# Side chains at the interface of a minibinder and a receiver protein

The target is a response regulator receiver from Bacteroidota. Its binding site is a mostly helical surface, with a nonpolar center and acidic edges.

Target sequence: MPLPKKNFEVLIVDDDDMTVFLHQVYVKENEFHLDPKSFYNGKDAVEYFETYFNASKHYCVLLDINMPILNGWEFMDHIIEKGMNKNVSVIILTSSINTADREKAKHYDLVIDYIEKPLSSDYLSQLKTQDKMKAFF

Starting binder, 71 residues: MSLRAERRAREGLPERERDRLALRAAERITRAYRLYKAGRISREEFLRRAIRIADELMTDEQARELYRALQ

Structure prediction before any mutation:
């Protein structure tokens, strides 16, 4: 029996309206999560964690790096500084793969993947089987 | 049957079938969006494709959500 979905949250953090739309469809319709939460900059996502973080939950964050106000690197720096990173798995989603950002991402232990956006149904199927995710499916 | 009527008829489908059509629409829109972001098609051409895909595969409610995101 998979664990109840209430201990698992999905956050979509991306300033691009079309990307957020597509990711909401993929996440919901592939049965990855029924109710992903969306934020259009890193600051709003940080505020959500500061207000609602629950150490009994795991958070899968679909994270764009290049956002206004607070970028994806700064978002992750805040999560780590607050000691929340053991409860967070980040998938970095980028418009364009580049070597410098891929190498930088390796220094963030909460990052489990670095891929080109938008994500796909095939990718979500594989993600469900990963060690940090499989308990919830 | 008109495209609007086809979208309303899809709202009556079982949830599993609606989900499958929405995913197919998202996959096709994703491909067009990647072309647009790469500069290989114009914004106007991307919008035309996205709207056509919604007309073929989405419910009225889903199409309205897409139209908001296209603004």

Binder helix 2 lies against target L22, V25, Y26 and E29, while helices 3 and 4 meet the patch formed by target M18 and F21. All structures and outcomes here are computed predictions, untested by experiment. Each variant makes substitutions in the template, the best binder so far, and is compared with it.

## 1. What do D to Y at position 19, R to W at 34 and L to R at 70 do?

Together they give a predicted loss. Binder Y19 removes a negative charge beside target E29, and W34 rests against target K117 and P118, but R70 largely gives up leucine's contact with target M18. That lost packing may outweigh the rest, though no substitution is isolated.

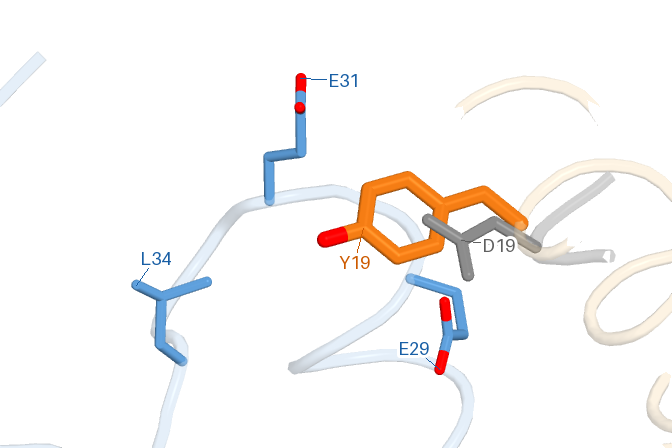
D to Y at position 19 near target E29 and E31, with the old side chain gray, the new one orange and target residues blue. Here and below, any dashes link polar atoms that lie close in one sampled model; a bond that most other predictions lack is treated as absent in the text.

## 2. How does A to K at position 69 fare?

It scores far below the template. This helix 4 alanine nestles against target D17, M18 and F21, whereas the lysine variant cannot be placed reliably. A long, charged side chain probably fits poorly here.

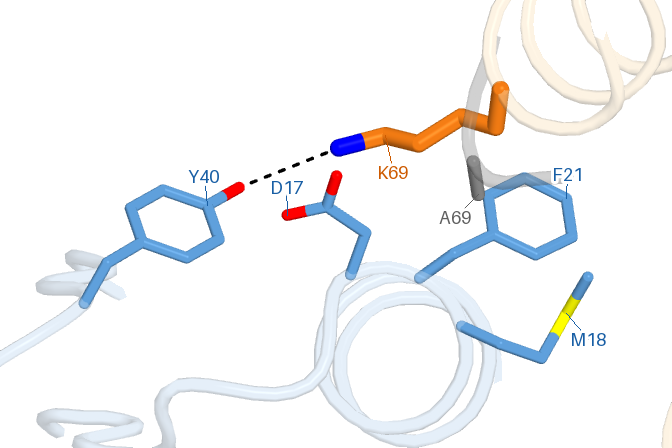
A to K at position 69, with target D17, M18 and F21.

## 3. What follows from E to Q at position 27 and R to K at 34?

Predicted affinity is lower. Binder residue 27 still only grazes target Y26 and S121. K34 gains contact with target P118, while binder L23 loses target N30. These small shifts offer no clear explanation.

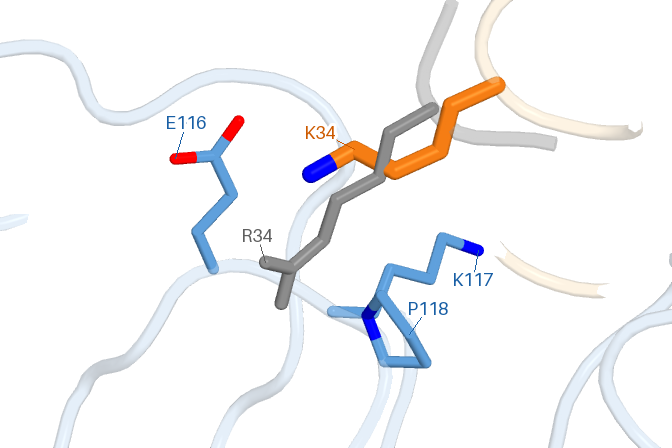
R to K at position 34, with target E116, K117 and P118.

## 4. Does T to S at position 30 matter?

It is predicted to impair binding. Serine keeps the hydrogen bond from helix 2 to target Y26 but loses contact with target P118, suggesting that threonine's methyl group supplies useful packing.

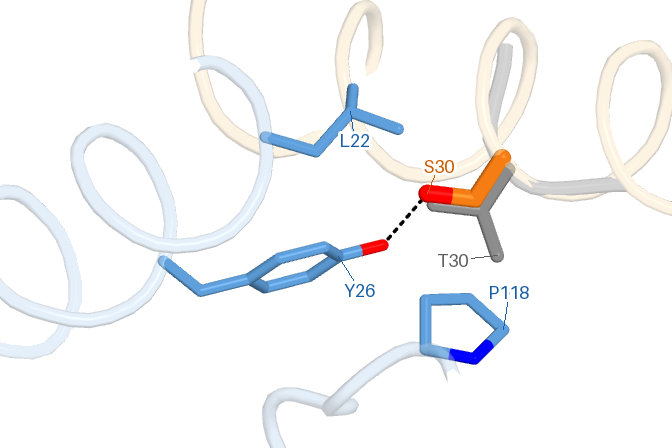
T to S at position 30, with target L22, Y26 and P118.

## 5. What about R to Q at position 34?

This is a predicted gain, and Q34 enters the template. Arginine only brushes target E116, K117 and P118, whereas glutamine settles against the proline. A shorter, neutral side chain may sit more comfortably there.

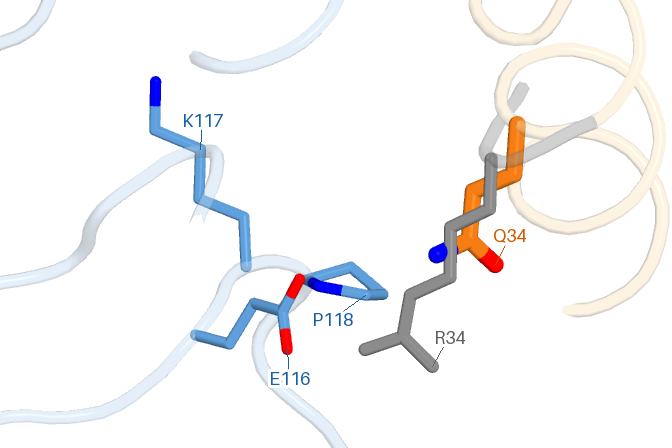
R to Q at position 34, with target E116, K117 and P118.

## 6. How does A to R at position 69 compare?

The calculation disfavors it. Arginine forms a salt bridge with target D17 and hydrogen bonds to that residue's backbone and to target Q24, but loses alanine's contact with target M18. The polar links apparently do not repay the cost of accommodating it.

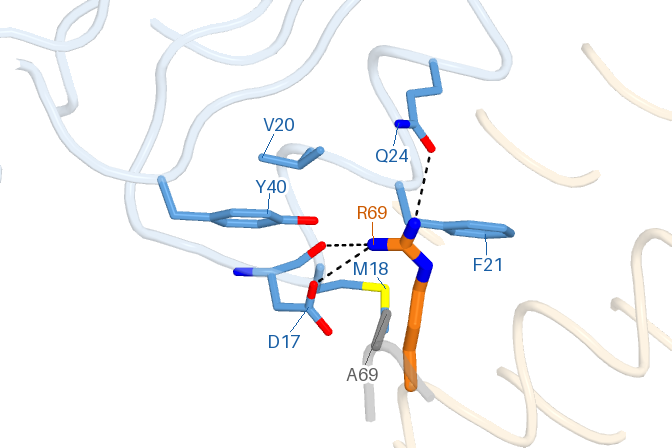
A to R at position 69, with target D17, M18, F21 and Q24.

## 7. What do D to N at position 19 and A to L at 69 bring?

Predicted affinity is higher, and both are carried forward. Binder N19 removes the like charge near target E29 and hydrogen bonds to target E31, while L69 covers target D17, M18 and F21. Binder L23 also reaches target S121, and binder Q62 bonds to target E29. Either substitution could be responsible.

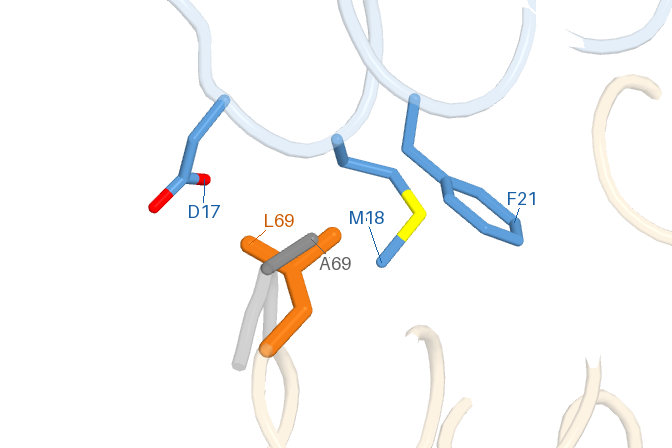
A to L at position 69, with target D17, M18 and F21.

## 8. What happens with E to M at position 15, N to L at 19 and L to F at 66?

The variant scores below the template. Binder residue 15 loses contact with target M1, and L19 cannot hydrogen bond to target E31. F66 touches target M18 and F21, as leucine does. Binder A22 and Q62 also lose their links to target E29, so the cost may lie along that acidic edge.

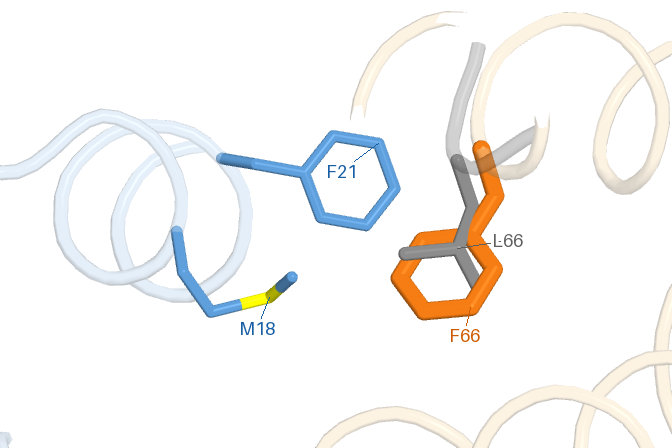
L to F at position 66, with target M18 and F21.

## 9. Does A to S at position 26 make a difference?

It causes a large predicted loss. This helix 2 residue keeps its packing against target V25 and Y26 and its backbone hydrogen bond to the latter. Elsewhere, binder N19 loses its bond to target E31. The local contacts explain little, but burying an extra hydroxyl may be costly.

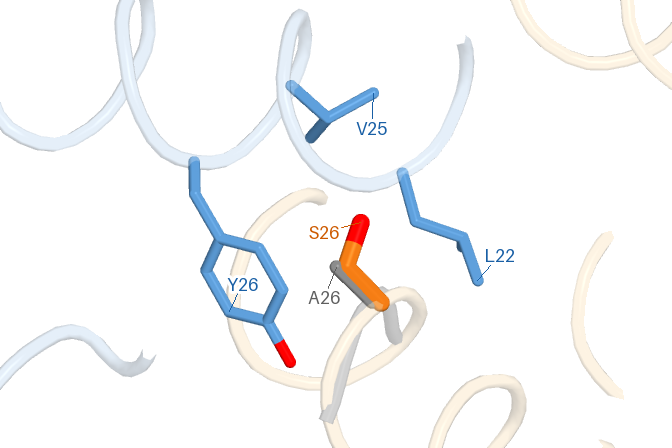
A to S at position 26, with target L22, V25 and Y26.

## 10. Where does L to Y at position 69 rank?

It scores far below the template. Tyrosine gains a hydrogen bond to target Y40 but leaves target M18, and binder Q62 loses its bond to target E29. As with arginine, a new polar contact seems a poor exchange for a close fit.

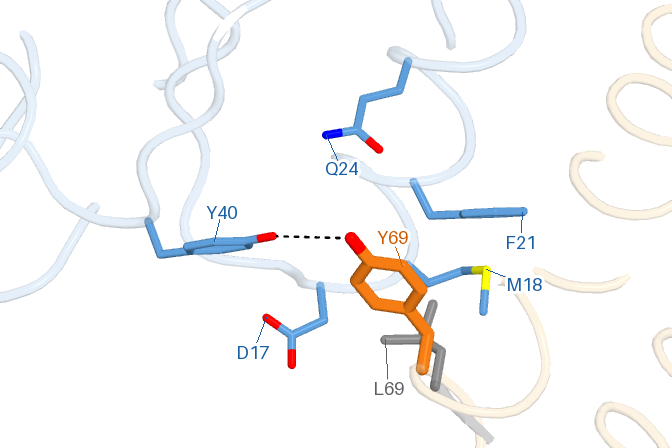
L to Y at position 69, with target D17, M18, F21 and Y40.

## 11. What comes of T to F at position 30, Y to D at 33 and M to G at 58?

Predicted affinity is much lower. Binder F30 adds contacts with target T19 and L22 but forfeits the hydrogen bond to target Y26. D33 replaces a hydrogen bond to target D16 with likely repulsion, and G58, in a loop, abandons target F21. All three may contribute.

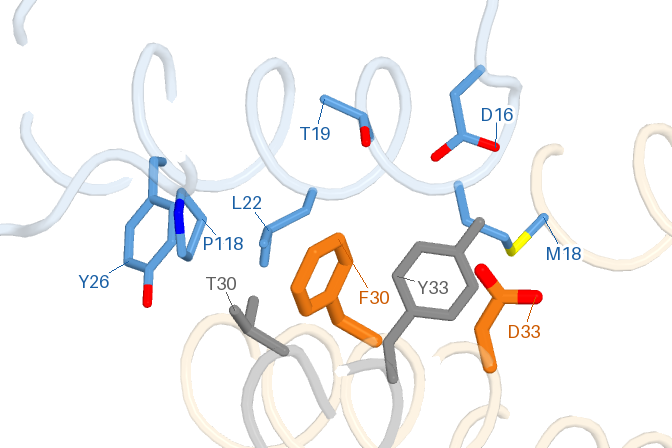
T to F at position 30 and Y to D at 33, with target D16, M18, Y26 and P118.

## 12. What does I to P at position 29 do?

The calculation strongly disfavors it. Isoleucine rests on target L22, while the proline variant yields no dependable bound arrangement. Proline lacks a backbone amide hydrogen and probably distorts helix 2.

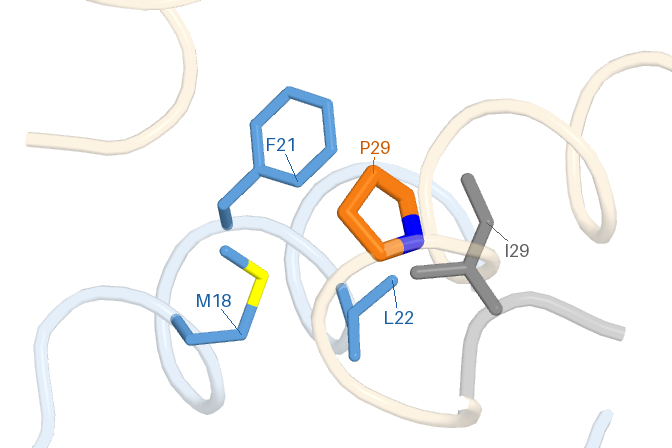
I to P at position 29, overlaid on the template's pose, with target M18, F21 and L22.

## 13. How do L to Y at position 23 and L to S at 69 fare?

They give a large predicted loss. In the template, binder L23 meets target Y26, E29 and S121, and L69 meets target D17, M18 and F21. The variant's placement is uncertain, so contacts cannot show which substitution matters more.

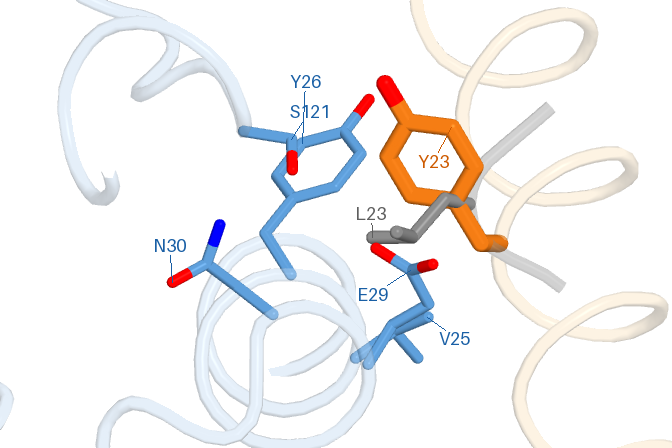
L to Y at position 23, with target Y26, E29 and S121.

## 14. What about A to M at position 22 and F to Q at 46?

The pair is predicted to impair binding greatly. Binder residue 22 shifts its contact from target E29 to F21 and V25, while Q46 in helix 3 loses the ring's contact with target M18. Crowding at one position and lost nonpolar cover at the other are both plausible causes.

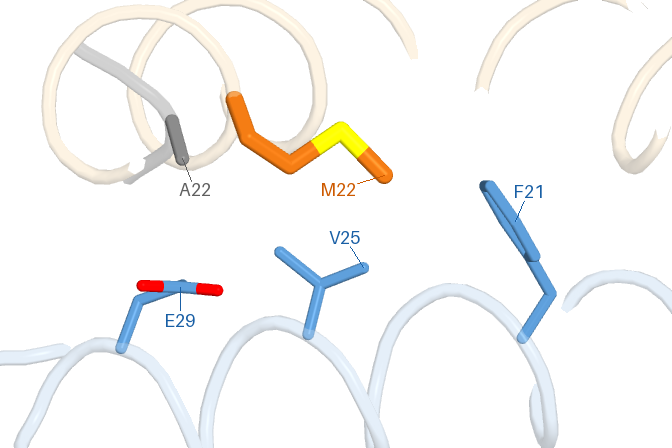
A to M at position 22, with target F21, V25 and E29.

## 15. What follows from L to P at position 3, N to R at 19 and L to A at 69?

The variant scores above the template and replaces it. Binder R19 trades a hydrogen bond for salt bridges to target E29 and E31. Binder R18 also pairs with target E29, although binder K37 loses its bridge to target D16. A69 keeps leucine's partners, and position 3 stays off the interface. Charge pairing is a likely explanation, but R19 is not tested alone.

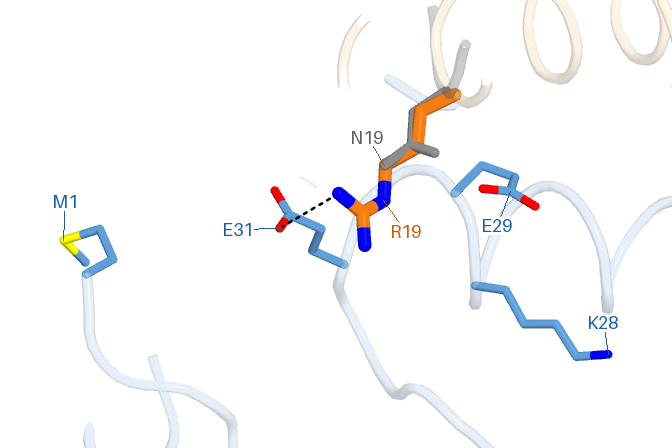
N to R at position 19, with target K28, E29 and E31.

## 16. How do Q to N at position 62 and L to Y at 66 compare?

Predicted affinity falls sharply. The shorter N62 loses the hydrogen bond to target E29, while Y66 stays against target M18 and F21. Both salt bridges to target E29 disappear, as does binder F46's contact with target M18, suggesting a disturbance that spreads beyond helix 4.

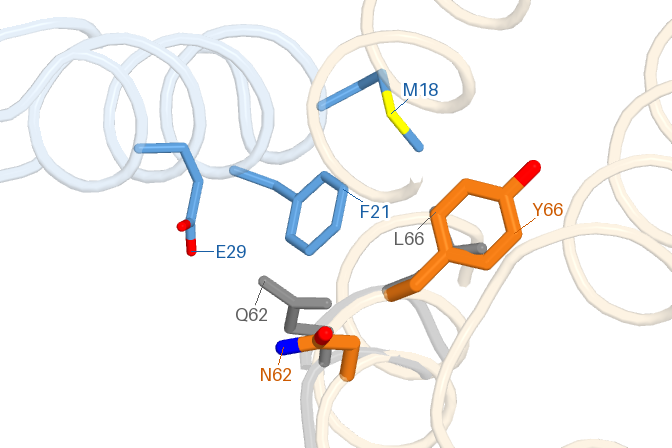
Q to N at position 62 and L to Y at 66, with target M18, F21 and E29.

## 17. Does Y to M at position 67 matter?

Predicted binding is about the same, and the template stays. Neither side chain makes lasting contact with the target, which probably explains the tolerance.

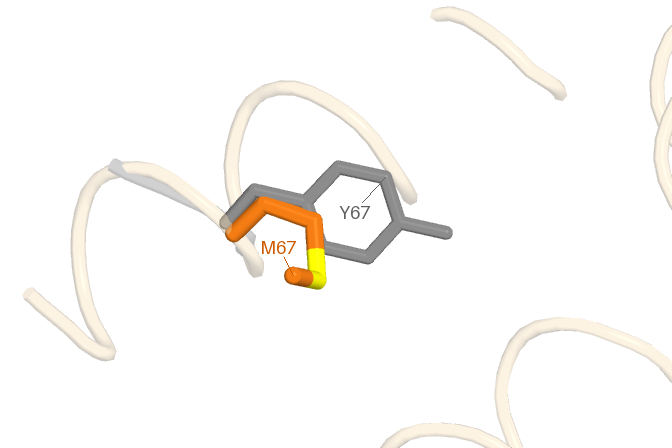
Y to M at position 67, with no target residue near enough to draw.

## 18. What does E to S at position 65 do?

It scores roughly level with the template and is not kept. Both residues touch target F21 from helix 4, so that contact appears not to need glutamate's charge or length.

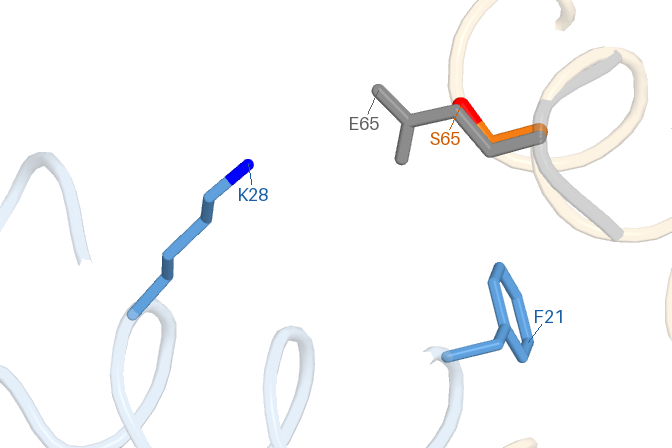
E to S at position 65, with target F21 and K28.

## What this target wants from a binder

Variant 15 is the best overall, scoring far above the start with a confidently predicted interface. It differs from the starting binder by P3, R19 and Q34.

Final sequence: MSPRAERRAREGLPERERRRLALRAAERITRAYQLYKAGRISREEFLRRAIRIADELMTDEQARELYRALQ

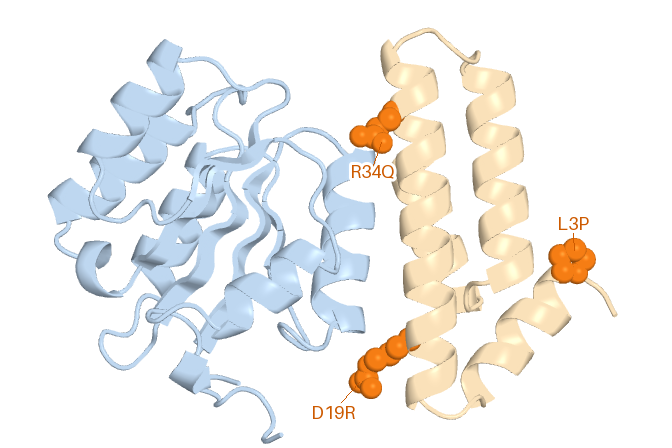
The final complex, with the target pale blue, the binder pale orange and side chains that differ from the start as orange spheres.

The predictions favor close nonpolar packing in the center. On binder helix 2, that means L23, a small A26 and I29 against target L22, V25 and Y26, with binder T30 supplying both a hydroxyl and a methyl group. Around target M18 and F21, they favor binder F46, M58, L66 and L70, with alanine or leucine at 69. Several of these preferences rest on combined substitutions.

At the edges, the predictions favor polar partners: binder R18, R19 and Q62 for the acidic patch at target E29 and E31, binder Y33 for target D16, and a neutral Q34 beside target P118.

They disfavor serine at binder position 26 or 30, proline at 29, and lysine, arginine or tyrosine at 69. An extra hydrogen bond does not appear to be worth losing contact with target M18.